# Designing a minibinder against ribonuclease P protein component 2

The target is ribonuclease P protein component 2 from a Candidatus Aenigmatarchaeota archaeon. Ribonuclease P trims the 5′ ends of precursor tRNAs.

Target sequence: MKLKSMPSLRAKKRYVVFKLHTEDELSYANVRNAVYGSLEEWLGQKEMAVADVRLIQNLWNPKSHTGFIRCGHQHADAVSMGLALVHQIGDSKVAFQTVGVAGTIKSGKRKLEHARY

Starting minibinder, 64 residues in three helices: MSNEELNDEIFQLLLKVEAWRVFGASKEEAKEAIKNAIEVARGLKNLSLEMKEKAKRKLEEMLQ

The site has two parts. The target's helices present nonpolar W42, A78, M81, A84 and L85 alongside acidic E41 and D77, while its neighbouring strands carry H21, A95, F96 and Q97. Nothing here is measured in a laboratory: every structure and outcome is a computed prediction.

## Binder helices against target helices

The first design combines G43A, M51W and K54R. Binder G43 grazes target D77, M51 rests on target W42, and K54 hydrogen-bonds to the backbone of target E41 and W42. The result is probably a much worse binder. It has no reliably modelled pose, and the three effects cannot be separated.

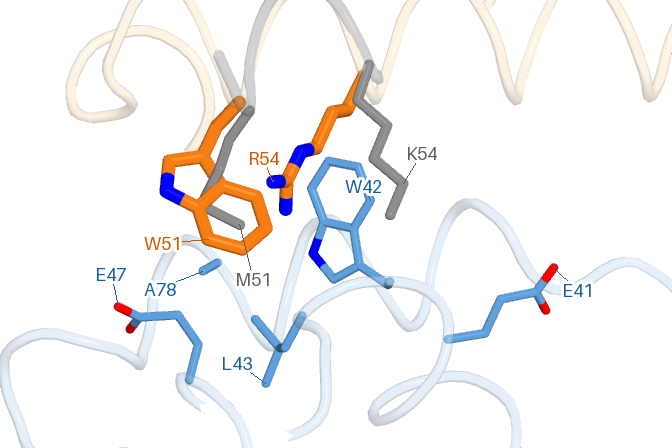
M51W and K54R near target E41, W42 and L43, with old side chains gray, new ones orange and target residues blue. Throughout, dashed lines are the polar contacts of just the one model drawn; only those that persist from model to model count as bonds in the text.

The next design makes L14F, E32K and A55T. Binder L14 and E32 only brush the target, while A55 lies against target W42 and M81. In the prediction, the set appears highly detrimental to binding. No dependable pose emerges, though the branched threonine may be too bulky for alanine's place.

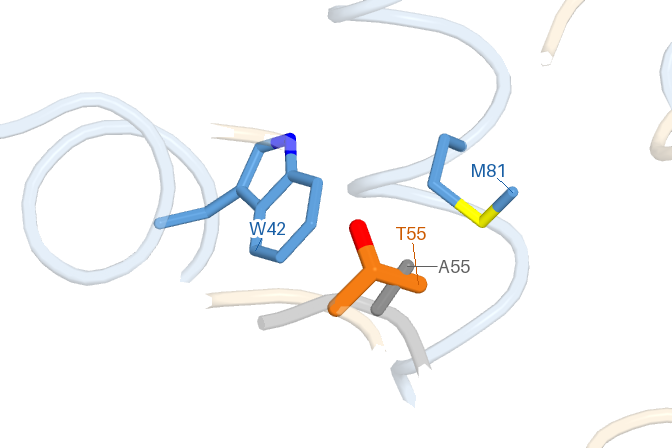
A55T beside target W42 and M81.

N36K replaces a binder asparagine that touches target Q97 and hydrogen-bonds to the backbone of target T98. Swapped into the best design so far, still the starting sequence, it severely impairs predicted binding. The binder's placement becomes uncertain, suggesting that the starting pose relies on this short amide.

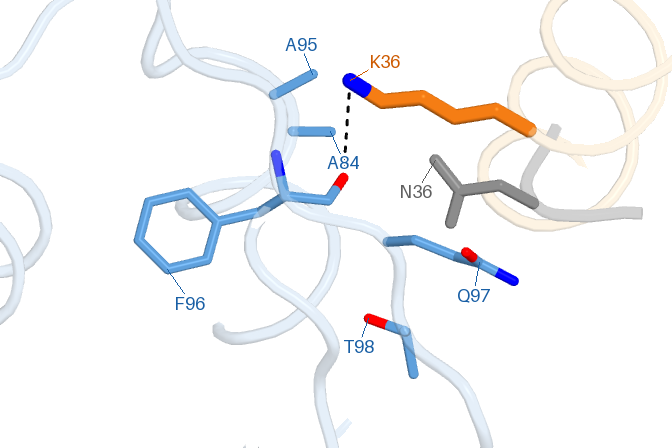
N36K near target Q97 and T98.

N7L alters a position in binder helix 1 that has no lasting target contact. Its computed consequence for complex formation is a large loss. No trustworthy pose is found, and the contacts do not explain why.

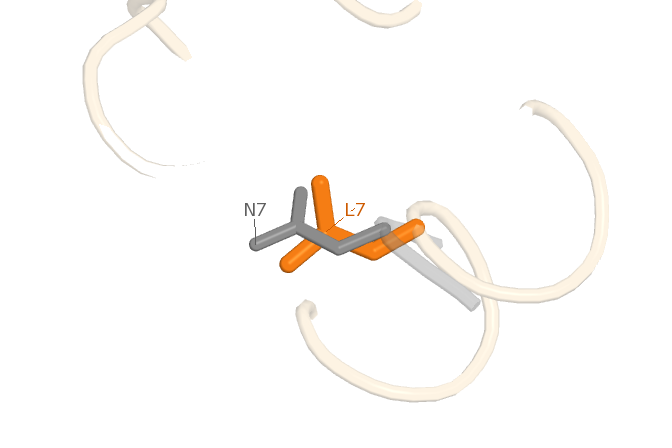
N7L, with no target residue close enough to draw.

N36T, L47E and K54R come together. Binder N36 meets target Q97, the loop residue L47 covers target A78 and M81, and K54 bonds to the target backbone. Under these changes, the interface is expected to become much weaker. The pose is unresolved; one plausible cost is placing a carboxylate on a nonpolar patch near acidic target D77.

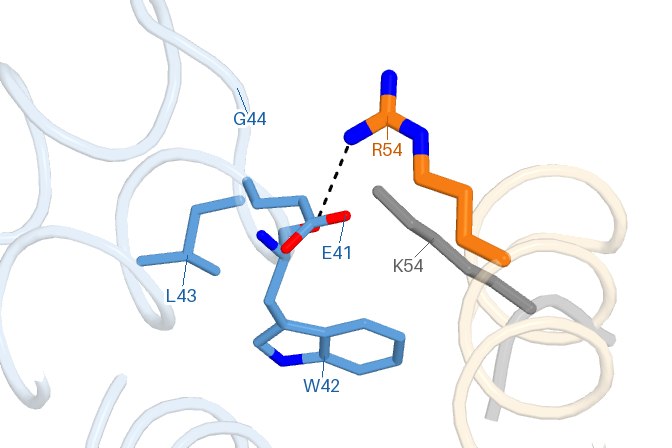
K54R near target E41 and W42.

Another design joins N36A, V40F and A55I. Binder N36 touches target Q97, while V40 and A55 both lie against target M81. The predicted verdict on binding is that it worsens greatly. No clear pose remains, and either a lost hydrogen bond or crowding around target M81 could contribute.

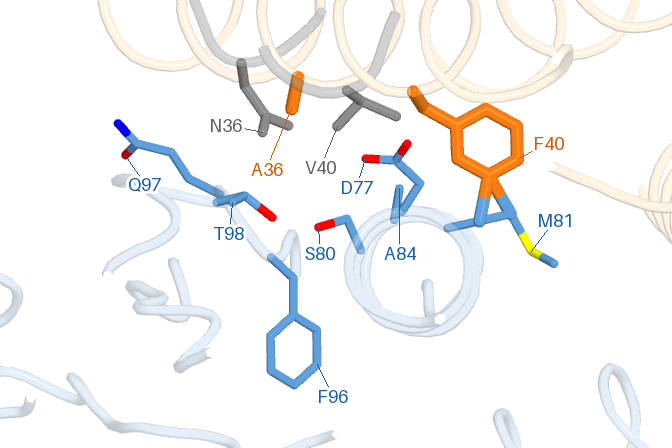
V40F and N36A near target M81, A84, Q97 and T98.

M51R replaces the binder methionine resting on target W42. This probably makes a far worse binder. The arginine still touches W42, and also contacts target L43 and hydrogen-bonds to its backbone. That bond may not repay the cost of drawing a charge out of water.

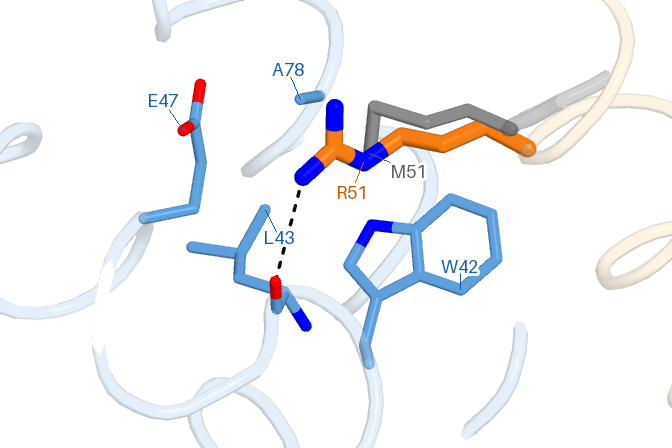
M51R beside target W42 and L43.

## The binder loop and the target strands

The next changes are N7L, E18L and L47F. Binder N7 and E18 have no persistent target partners, and L47 covers target A78 and M81. In the model, the combination appears highly beneficial to binding, and all three changes are carried forward.

Binder F47 lies against target W42, D77 and A78, L18 grazes target A95 and F96, and L7 remains unengaged. Binder R21 and N36 gain hydrogen bonds to the target's K93 backbone and Q97 respectively, while binder N46 loses its bond to target D77. The broad aromatic ring may cover the helical patch better, but no single change can take the credit.

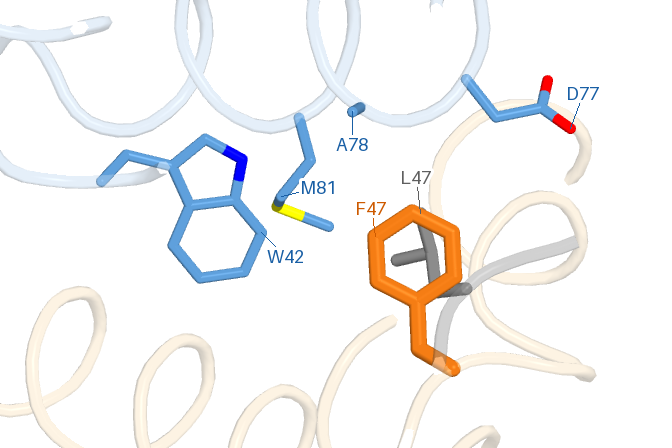
L47F among target W42, D77, A78 and M81.

R21Q, L44W and K54W follow. Binder R21 forms a salt bridge with target E23, L44 touches target M81, and K54 bonds to the backbone of target E41 and W42. Introduced into the best design so far, they sharply impair predicted binding. The complex cannot be placed reliably, perhaps because polar anchors are lost as bulky rings arrive.

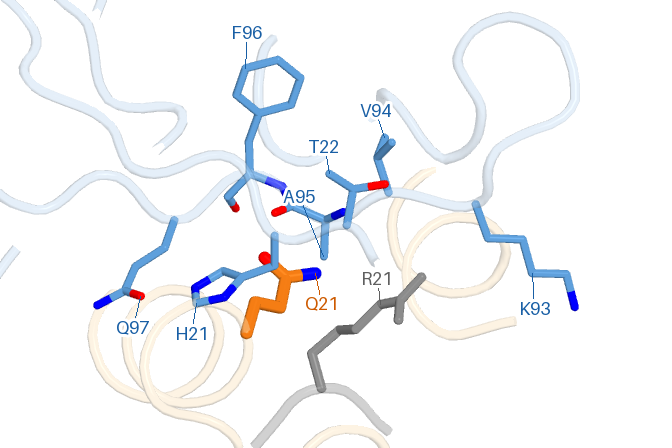
R21Q laid onto the earlier pose, near target H21, K93 and A95.

E32N neutralizes a binder glutamate that skims target Q97, V99, H114 and A115. The modelled consequence for the complex is a large loss. N32 brushes target Q97, R116 and Y117, and the hydrogen bonds from binder R21 to target K93 and from binder N36 to target Q97 and V99 disappear. The harm may therefore be indirect.

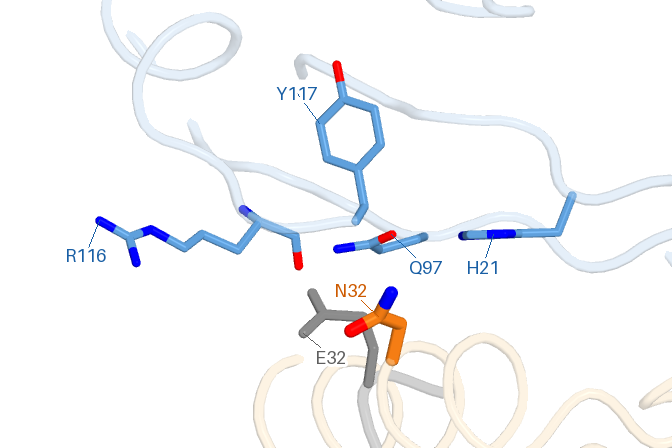
E32N near target Q97, R116 and Y117, with the old binder laid onto the new pose.

N36E replaces the binder amide that hydrogen-bonds to target Q97 and the V99 backbone. Under this change, the interface is predicted to become far weaker. E36 still touches target Q97 but bonds to the T98 backbone instead, and binder R21 loses its bond to target K93. A longer side chain that cannot donate hydrogen bonds seems ill suited to this pose.

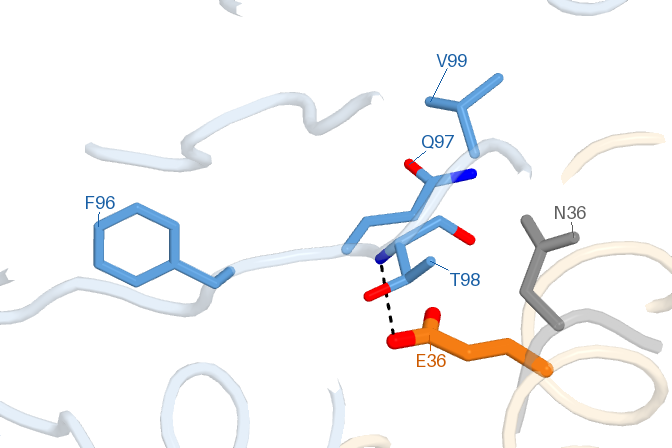
N36E beside target Q97, T98 and V99.

A33M and G43E are combined with the reversion F47L. Binder A33 and G43 lightly contact target Q97 and D77 respectively, and F47 covers target W42, D77 and A78. The computed verdict is much worse binding. No credible pose results; removing the ring and adding an acid beside target D77 are both possible causes.

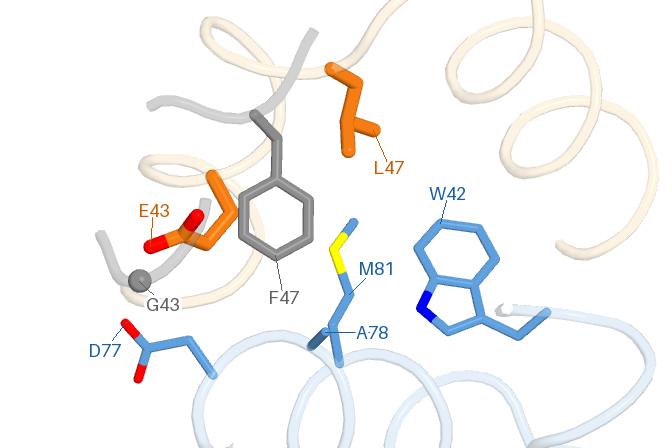
F47L and G43E near target W42, D77, A78 and M81.

## Binder helices 1 and 3 around target M81 and L85

I10W enlarges a binder residue that only just reaches target M81. This is probably a better binder, and it becomes the best design so far. W10 spreads over target M81, A84 and L85, and the pose shifts. Binder L7 now meets target D77 and M81, binder F11 meets target S80, and binder N36 leaves target Q97. The large indole apparently draws helix 1 onto the nonpolar patch.

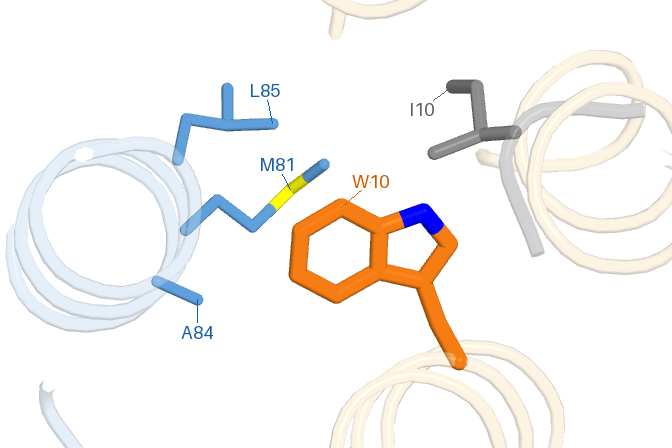
I10W against target M81, A84 and L85, with the old binder laid onto the new pose.

The next design makes W10I, F23E and M51F. Binder W10 covers that patch, F23 grazes target H21, and M51 rests on target W42. The set appears strongly detrimental to modelled binding. Without a reliable pose, the loss cannot be traced to one change.

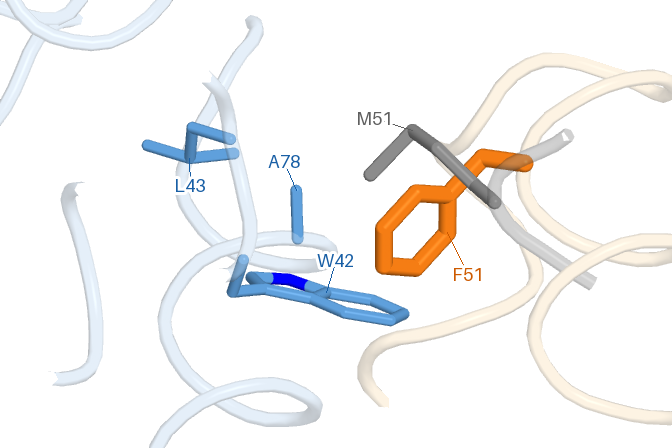
M51F laid onto the earlier pose, near target W42, L43 and A78.

A55T, now alone, alters the binder alanine against target W42. Placed in the best design so far, it greatly impairs predicted binding. Threonine keeps the same partner, so the contacts offer no explanation, although its polar, β-branched side chain may suit a snug helical position poorly.

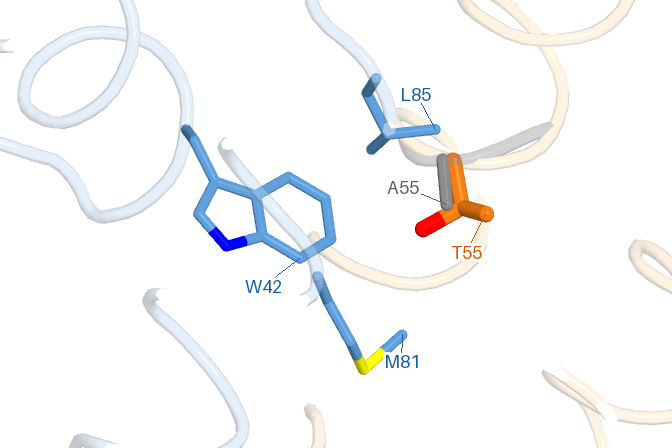
A55T near target W42, M81 and L85.

V22K, R57K and K58A come next. Binder V22 touches target H21 and T22, R57 has no regular target partner, and K58 pairs with target E41 while leaning on target L85. The predicted consequence for complex formation is a large loss. Binder K22 meets target E23 and K93, and A58 keeps the L85 contact but cannot form the salt bridge, a plausible part of the cost.

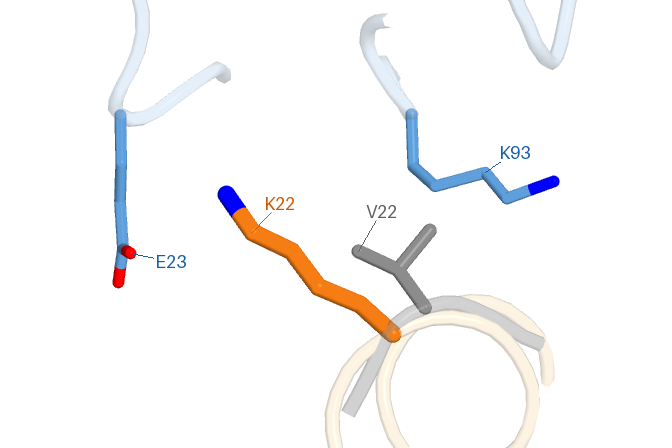
V22K near target E23 and K93, with the old binder laid onto the new pose.

L7H replaces the binder leucine lying on target D77 and M81. With this change, the interface is expected to weaken considerably. Histidine retains only D77, and binder F11 also loses target M81. In this pose, position 7 seems to need a nonpolar side chain to engage the methionine.

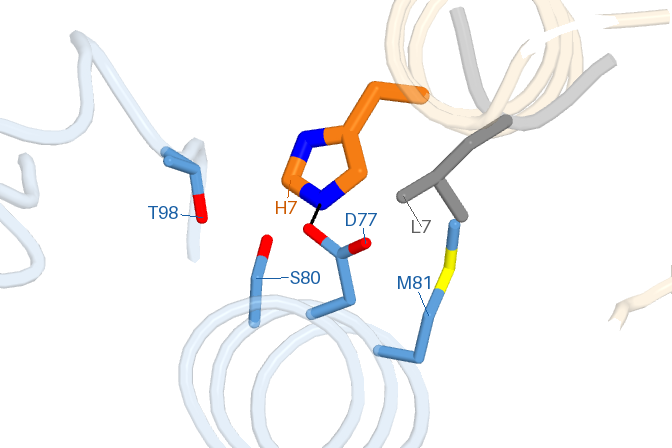
L7H near target D77, S80 and M81.

D8N, W10I and N36K are made together. Binder D8 and N36 have no sustained target contact at this stage, while W10 covers target M81, A84 and L85. The predicted verdict is improved binding, and the changes are kept.

Binder I10 touches target M81, and N8 and K36 stay unengaged. Binder N3 gains a hydrogen bond to target D77, and L7 reaches target S80. Lysine is probably tolerated now because position 36 has left the interface, but the source of the gain is not isolated.

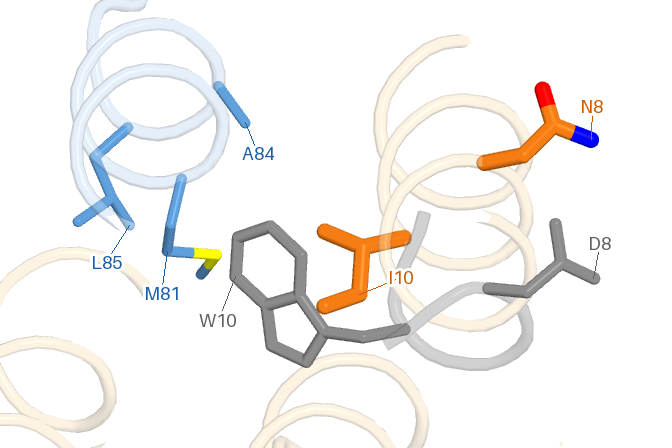
W10I and D8N, shown with target M81, A84 and L85.

## What the target wants at the interface

This last design is the best overall and is predicted to bind far better than the start. It carries N7L, D8N, E18L, N36K and L47F.

Final sequence: MSNEELLNEIFQLLLKVLAWRVFGASKEEAKEAIKKAIEVARGLKNFSLEMKEKAKRKLEEMLQ

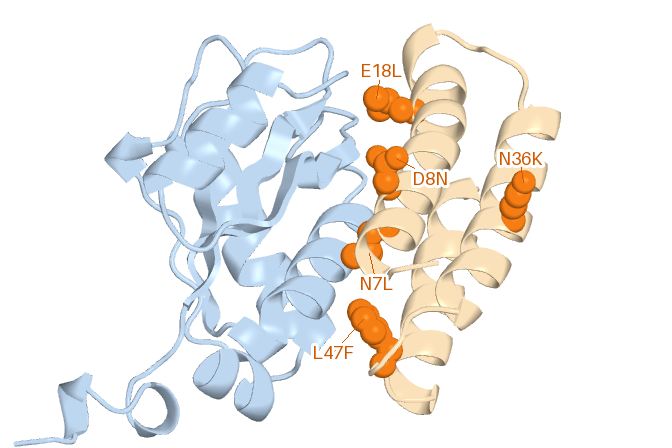
The final complex, with the target pale blue, the binder pale orange and side chains that differ from the start as orange spheres.

The predictions favor nonpolar cover for the target's helices. Binder L7, I10, L44 and F47 surround target M81; binder F47, M51 and the small A55 meet target W42; and binder L14, L59 and M62 cover target A84 and L85. Toward the strands, aromatic binder F11 lies on target H21, F96 and Q97, and aliphatic binder L18 on target H21, K93 and V94.

At the rim, they favor polar partners: binder N3 for target D77, binder K54 for the backbone of target E41 and W42, and binder K58 for the charge of target E41.

They disfavor arginine at binder position 51, threonine at 55 and histidine at 7, as well as E32N in the pose where it is tried. Designs that replace binder K54 or K58, or put an acid near target D77, also fare poorly, though always with other changes present. Preferences depend on context: binder position 36 favors asparagine while it contacts the target, and accepts lysine once the pose has shifted.